# Editing a minibinder against a DUF1330 domain-containing protein

The starting design was a 77-residue, three-helix minibinder with its second helix lying against the target, a DUF1330 domain-containing protein from Gammaproteobacteria.

Target: MEQKTPAYFIFNVTIHDYEAIKPYQEKVSSTYKPYGGKALVLTNNFETIEGNPLQGHLVILQFEDIQQAHAWHGSKAYQEILPYREKASTTNAWLVEGIFTK

Starting binder: SILYTAKELEIYMYKLAEIYINEKYKKDKKVTKEQKKKHYDEIASNMFFIMNEKLDDSPTGKLTLDELLEIQKQVVQ

Backbone model:
Amino acid sequence: MEQKTPAYFIFNVTIHDYEAIKPYQEKVSSTYKPYGGKALVLTNNFETIEGNPLQGHLVILQFEDIQQAHAWHGSKAYQEILPYREKASTTNAWLVEGIFTK
Amino acid sequence: SILYTAKELEIYMYKLAEIYINEKYKKDKKVTKEQKKKHYDEIASNMFFIMNEKLDDSPTGKLTLDELLEIQKQVVQ
């Protein structure tokens, strides 16, 4: 049986120019879906349970494995729209693997 | 159910966000115009992002108004 560990791209986005980010928001799903990317979280509503409040927008994309996550991020389609997000926002992005479960 | 284009949905989306903000703050005498605009922009931007994600999954490239209302419900929870 082939073992696959899911991979997660996590973005925390602070938008400075809501008009400038729209071309990115229009297109981004079409860039990750061919790589099996699925949006699990798209929110700017947070309940603070402990510690400091989370700020901005949180995006969590799931990929079948880390190779697909890297392939998406390096894709021509994604790289062509990335400047819209970079110009309109301050963003942190993290790539992590989930745990293997059966 | 009636299917709406991305352009039609965007118009409804901004109107829905405006209505939500006006109702949320109608009895709040301490909120500033700047704070209301910030909250409006956050809601509208998040709805726009989700709406386009759902449009990309739609076989017709369109959504119903009920689907847009569900998106708003998710965003403002």
């Amino acid at each position: 049986m082939e073992q696959k560990t899911p991979a997660y791209f996590i973005f925390n986005v602070t938008i400075h120019d809501y008009e400038a980010i729209k071309p990115y928001q229009e297109k981004v799903s079409s860039t990750y879906k061919p790589y099996g990317g699925k949006a699990l979280v798209l929110t700017n509503n947070f309940e603070t349970i402990e510690g400091n409040p989370l700020q901005g927008h949180l995006v969590i994309l799931q990929f079948e494995d880390i190779q697909q996550a890297h392939a998406w991020h390096g894709s021509k389609a994604y790289q062509e729209i990335l400047p819209y997000r970079e110009k309109a926002s301050t963003t942190n992005a993290w790539l992590v693997e989930g745990i293997f479960t059966k | 159910s009636i299917l709406y284009t991305a352009k039609e949905l965007e118009i409804y989306m901004y109107k829905l966000a405006e209505i939500y903000i006006n109702e949320k703050y109608k009895k709040d005498k301490k909120v500033t115009k700047e704070q209301k605009k910030k909250h409006y922009d956050e809601i509208a931007s998040n709805m726009f992002f989700i709406m386009n994600e759902k449009l990309d999954d739609s076989p017709t490239g369109k959504l119903t108004l009920d689907e847009l209302l569900e998106i708003q419900k998710q965003v403002v929870q």

Helix 2 ran from target Y18 and N44, across a hydrophobic patch at V28, L42 and V59, to K33. Helix 1 reached target K22, and the binder's tail met target N45. All structures and binding changes here were computed, not measured.

## 1. N22D, F48Y, N52I

Binder F48 rested on target K22, Q25 and E26, and binder N52 on E26, while N22 in helix 1 had no stable contact. The predicted outcome was a large loss of binding.

Y48 kept only target Q25, I52 stayed on E26, and D22 remained unengaged. Binder E10 also lost its salt bridge to target K22. Looser contact around that lysine probably hurt, though no edit was isolated.

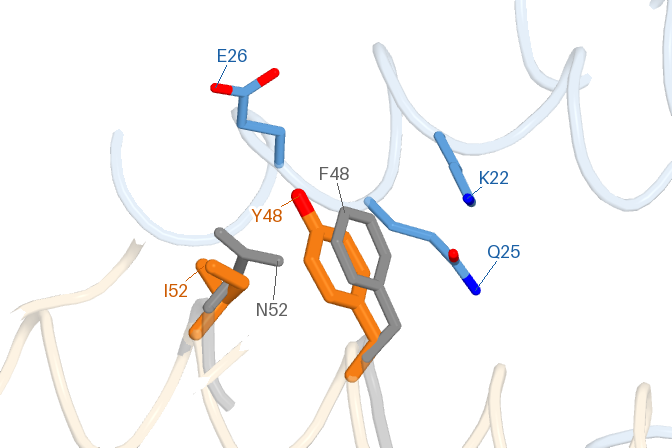
F48Y and N52I near target K22, Q25 and E26, with old side chains gray, new ones orange and target residues blue. The close-ups each come from a single predicted structure, whose polar contacts are dashed; only those that persist from model to model count as bonds in the text.

## 2. D41Y

Binder D41, in helix 2, lay against target Y18. Tyrosine there was predicted to be on par with the reference.

Y41 touched the same residue, so the larger ring apparently added little.

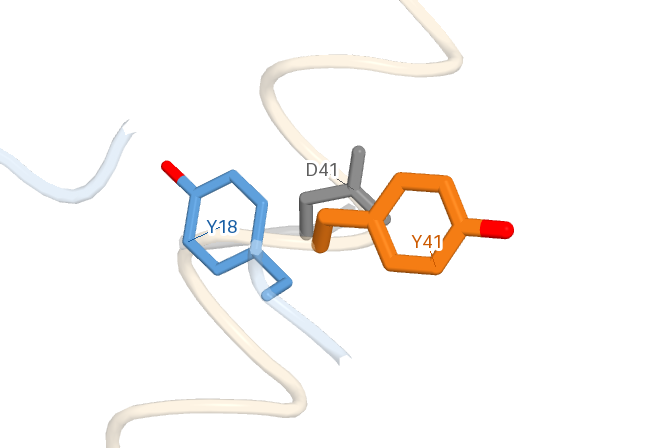
D41Y beside target Y18.

## 3. E42D

Binder E42, in helix 2, had a backbone hydrogen bond with target N44. Under E42D, predicted affinity went up, and this mutant became the reference.

D42 nestled against target Y18 and H57, hydrogen-bonding to both, although binder E53 left target L42. Shortening the side chain by a methylene likely placed the same charge better between those polar rings.

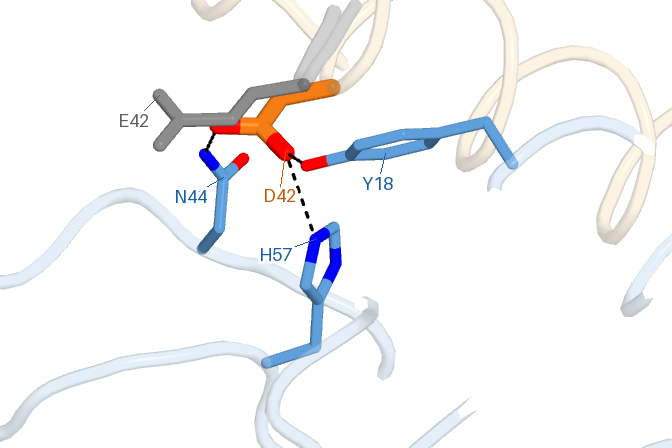
E42D among target Y18, N44 and H57.

## 4. Q74Y

Binder Q74, in helix 3, made no lasting contact. With tyrosine in place, the modelled binder held the target about as before.

Y74 lay on target L42 and T43 and hydrogen-bonded to the L42 backbone. Binder V75 lost its backbone bond to target N45, possibly cancelling the benefit.

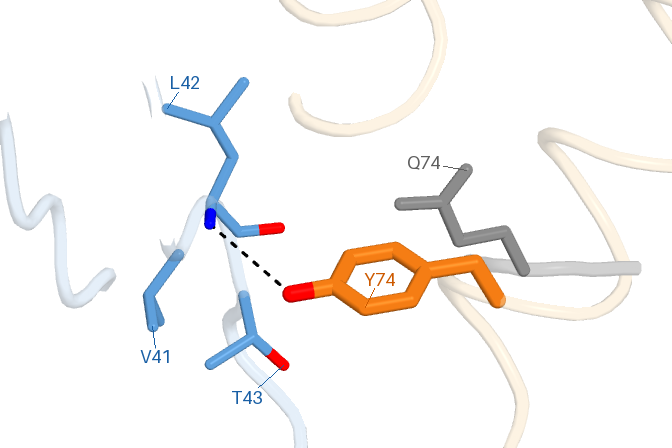
Q74Y near target V41, L42 and T43.

## 5. N46S

Binder N46, in helix 2, hydrogen-bonded to target N44. In the N46S mutant, computed binding was about as strong as in the reference.

S46 bonded to target H57 as well as N44, while binder E53 traded packing on target K33 for L42. The extra hydrogen bond brought no evident advantage.

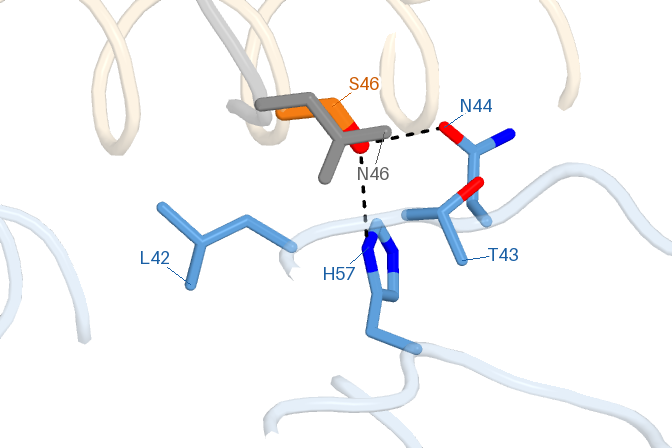
N46S near target L42, T43, N44 and H57.

## 6. D41L, S45A, N46S

Binder D41 and S45 leaned on target Y18, with S45 hydrogen-bonded to target Q25 and binder N46 to target N44. The result was a predicted gain in binding, and all three edits were carried forward.

L41 and A45 stayed on target Y18, A45 had a backbone bond with target Q25, and S46 added target H57. Binder D56 gained a salt bridge to target K33. Nonpolar neighbours plausibly suited the Y18 ring, but the contributions were not separated, and N46S alone had been neutral.

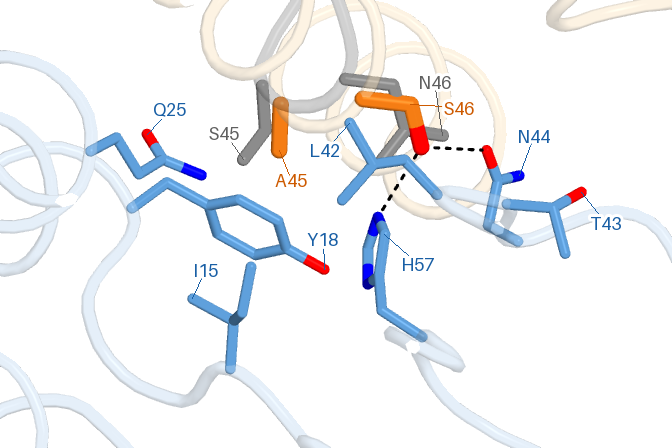
S45A and N46S with target residues including Y18, Q25, N44 and H57.

## 7. A45S

This edit restored serine where binder A45 met target Y18 and Q25. The mutant was expected to bind about as well as the reference.

S45 touched target Y18 and hydrogen-bonded to Q25. Alanine thus seemed unnecessary for the preceding gain, pointing indirectly to binder L41, alone or with S46.

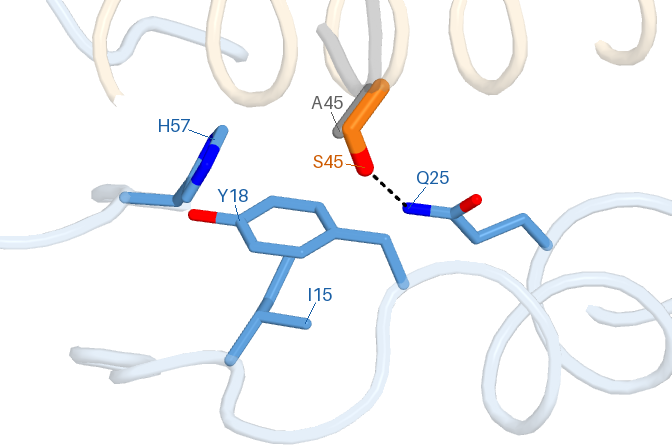
A45S near target I15, Y18, Q25 and H57.

## 8. F49Y, N52Q, D57I

Along helix 2, F49 covered target V28, L42 and V59, N52 touched target E26, and D57 formed a salt bridge with target K33. Under these edits, predicted affinity went down.

Y49 and Q52 each added target Q25, but I57 only grazed K33, and binder E53 lost its packing and backbone bond there. Removing a charge partner for the lysine, or bringing a hydroxyl into a hydrophobic patch, could explain the drop.

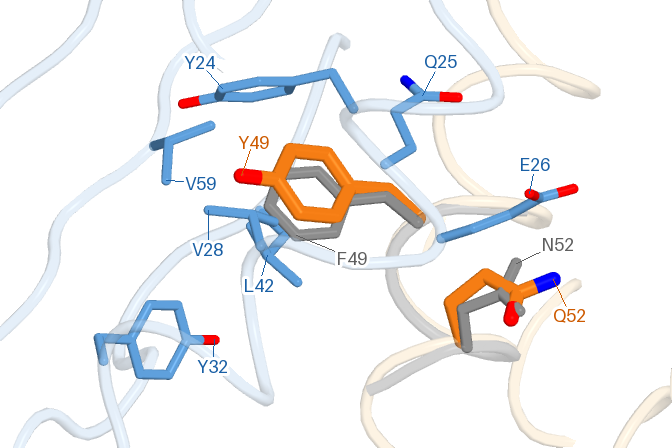
F49Y and N52Q with target residues including Q25, E26, V28, L42 and V59.

## 9. L41F, D42S, A45S

Binder L41, D42 and A45 all touched target Y18, with D42 also engaging target N44 and H57, and A45 target Q25. Once edited, the binder was predicted to hold the target far more loosely.

F41 and S45 kept their partners, but S42 bonded only to target N44, and binder D56 lost its salt bridge to target K33. Since A45S alone was neutral, losing the aspartate's network was a likely cause, though F41 may have contributed.

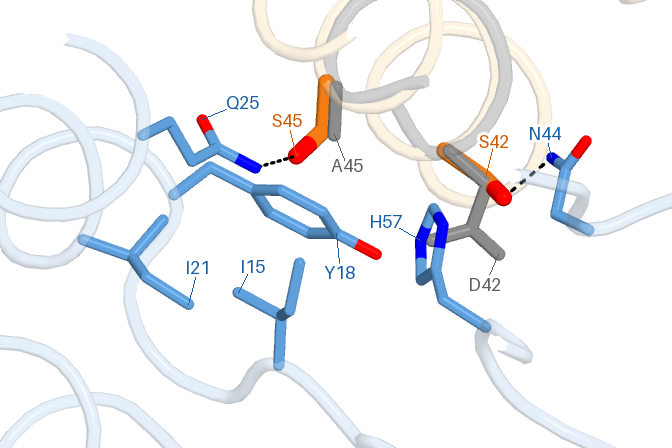
D42S and A45S with target residues including Y18, Q25, N44 and H57.

## 10. A6R, F48Y, V75L

Binder A6, in helix 1, had no regular partner, F48 lay across target K22, Q25 and E26, and V75 in helix 3 skimmed target N44 and N45. Modelled binding was stronger than in the reference, which this mutant replaced.

R6 reached target E26, and Y48 kept the ring's packing while hydrogen-bonding to that glutamate. L75 settled on target T43 with a backbone bond to N45. Any of these could have helped, despite binder E10 now sitting near the like-charged target E19. F48Y had also appeared in mutant 1, so its fit seemed to depend on the accompanying edits.

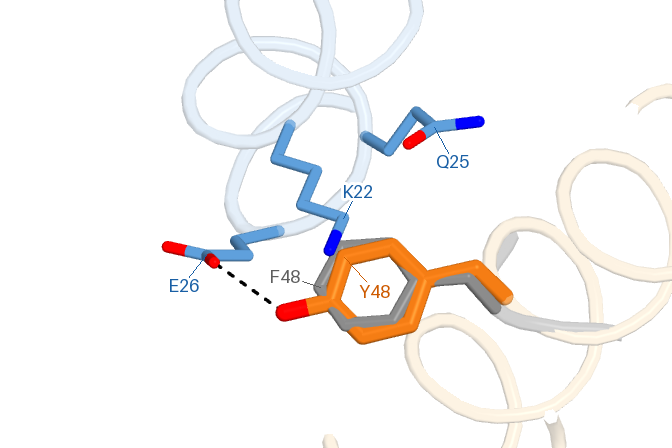
F48Y against target K22, Q25 and E26.

## 11. Q77L

The binder's terminal Q77 had a backbone hydrogen bond with target N45. The computed outcome was no real change in binding.

L77 made no persistent contact, suggesting that the terminal bond was worth little.

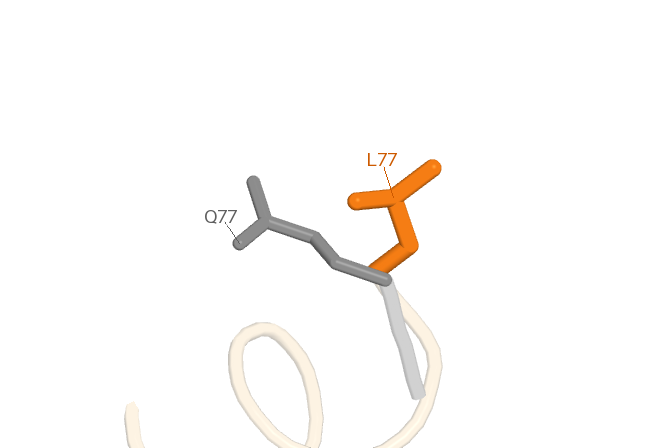
Q77L, with no target residue close enough to draw.

## 12. E53D

Binder E53, in helix 2, touched target S29 and held K33 through packing, a backbone bond and a salt bridge. Aspartate there was predicted to roughly match the reference.

D53 stopped packing against target K33 but kept the other interactions and hydrogen-bonded to target Y32. Either acid apparently had enough reach.

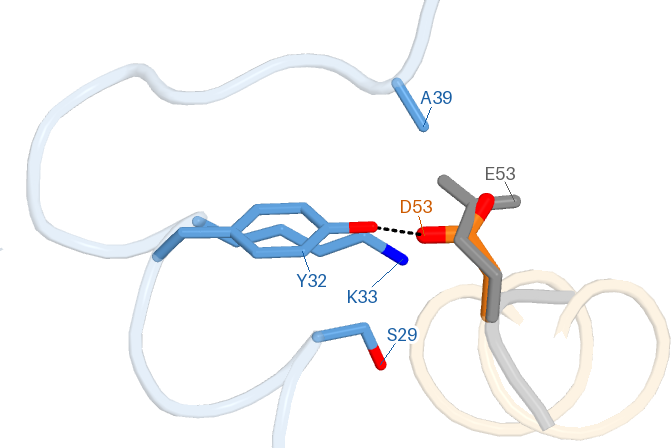
E53D near target S29, Y32, K33 and A39.

## 13. Y14D, L41M, D56Y

Binder Y14, in helix 1, hydrogen-bonded to target K22, and L41 touched target Y18. Binder D56 bonded to target S29 and S30 and paired with K33. With these edits, expected affinity fell.

D14 disengaged, M41 stayed on target Y18, and Y56 merely rested against target S30 and K33. Lost polar bonds at binder position 14, 56 or both probably mattered.

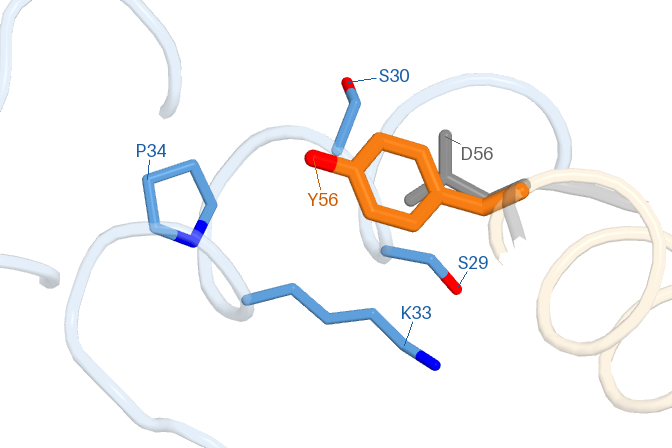
D56Y near target S29, S30, K33 and P34.

## 14. L41V, Y48S, I50Y

Binder L41 touched target Y18, binder Y48 spanned target K22, Q25 and E26, and binder I50 met target L42. With all three replaced, the modelled binder held on much more loosely.

V41 and Y50 kept their partners, but S48 only brushed target Q25, and binder R6 lost target E26. Removing the broad aromatic surface at 48 was a plausible cause, although it was not tested alone.

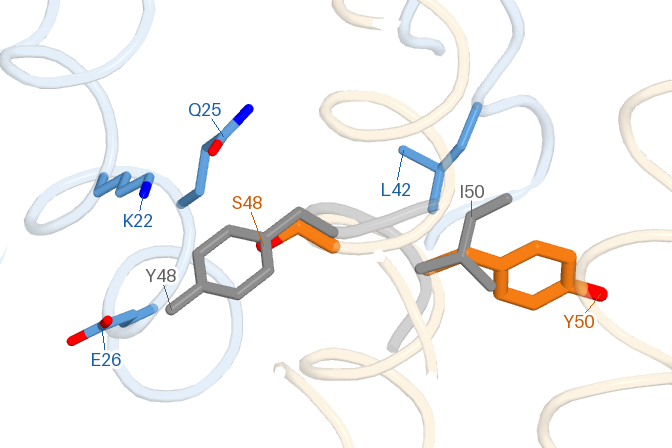
Y48S and I50Y near target K22, Q25, E26 and L42.

## 15. I43S

Binder I43, in helix 2, made only glancing contact with target N44. Predicted binding in the mutant was about as strong as in the reference.

S43 was equally peripheral, which likely explained the tolerance. Binder S46 lost its bond to the target N44 backbone without apparent cost.

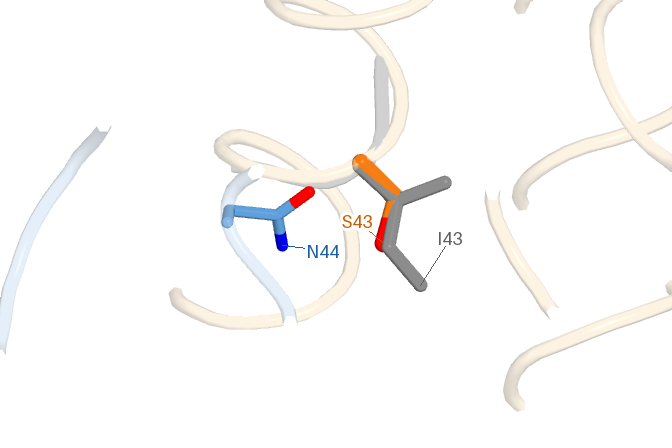
I43S beside target N44.

## 16. A45S

Binder A45 still sat on target Y18, with a backbone bond to Q25. The predicted outcome of serine in this newer background was essentially unchanged binding.

S45 added a side-chain bond to target Q25, while binder S46 lost its bond to the target N44 backbone. Both small residues seemed to fit.

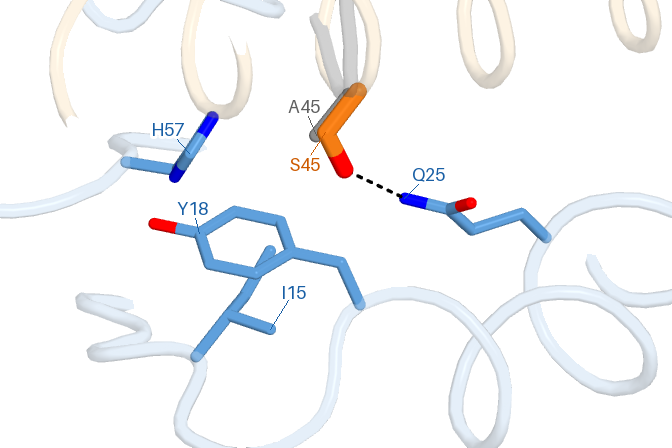
A45S among target I15, Y18, Q25 and H57.

## What the predictions favor

The best design was mutant 10, carrying A6R, D41L, E42D, S45A, N46S, F48Y and V75L. It was predicted to bind far better than the start, with a confidently modelled interface.

Final binder: SILYTRKELEIYMYKLAEIYINEKYKKDKKVTKEQKKKHYLDIAASMYFIMNEKLDDSPTGKLTLDELLEIQKQLVQ

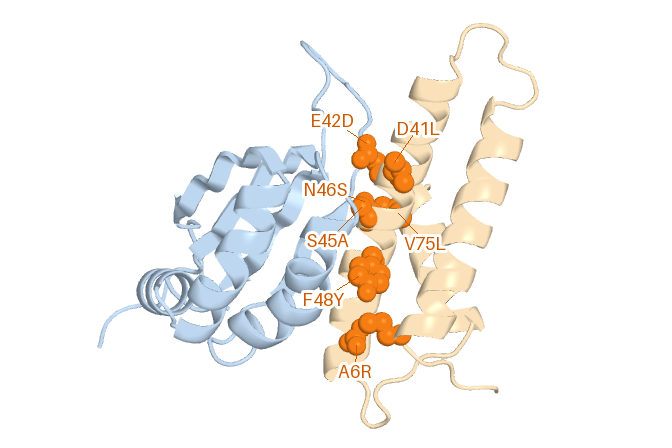
The final complex, with the target pale blue, the binder pale orange and side chains that differ from the start as orange spheres.

Helix 2 carried the interface. The clearest predicted preference was aspartate at binder 42, facing target Y18 and H57. Around it, the predictions favored leucine at 41, on indirect evidence, and accepted alanine or serine at 45 and asparagine or serine at 46.

Combined edits suggested keeping an aromatic at binder 48 over target K22, Q25 and E26, nonpolar residues at 49 and 50 against target L42, and acids at 53, 56 and 57 around target K33. Binder R6, E10, Y14 and L75 supplied flanking contacts, while single edits at 43, 74 and 77 changed little.

The predictions argued against combinations that put serine at binder 42 or 48, or stripped away the partners of target K22 and K33. An added hydrogen bond alone was no reliable sign of better predicted binding.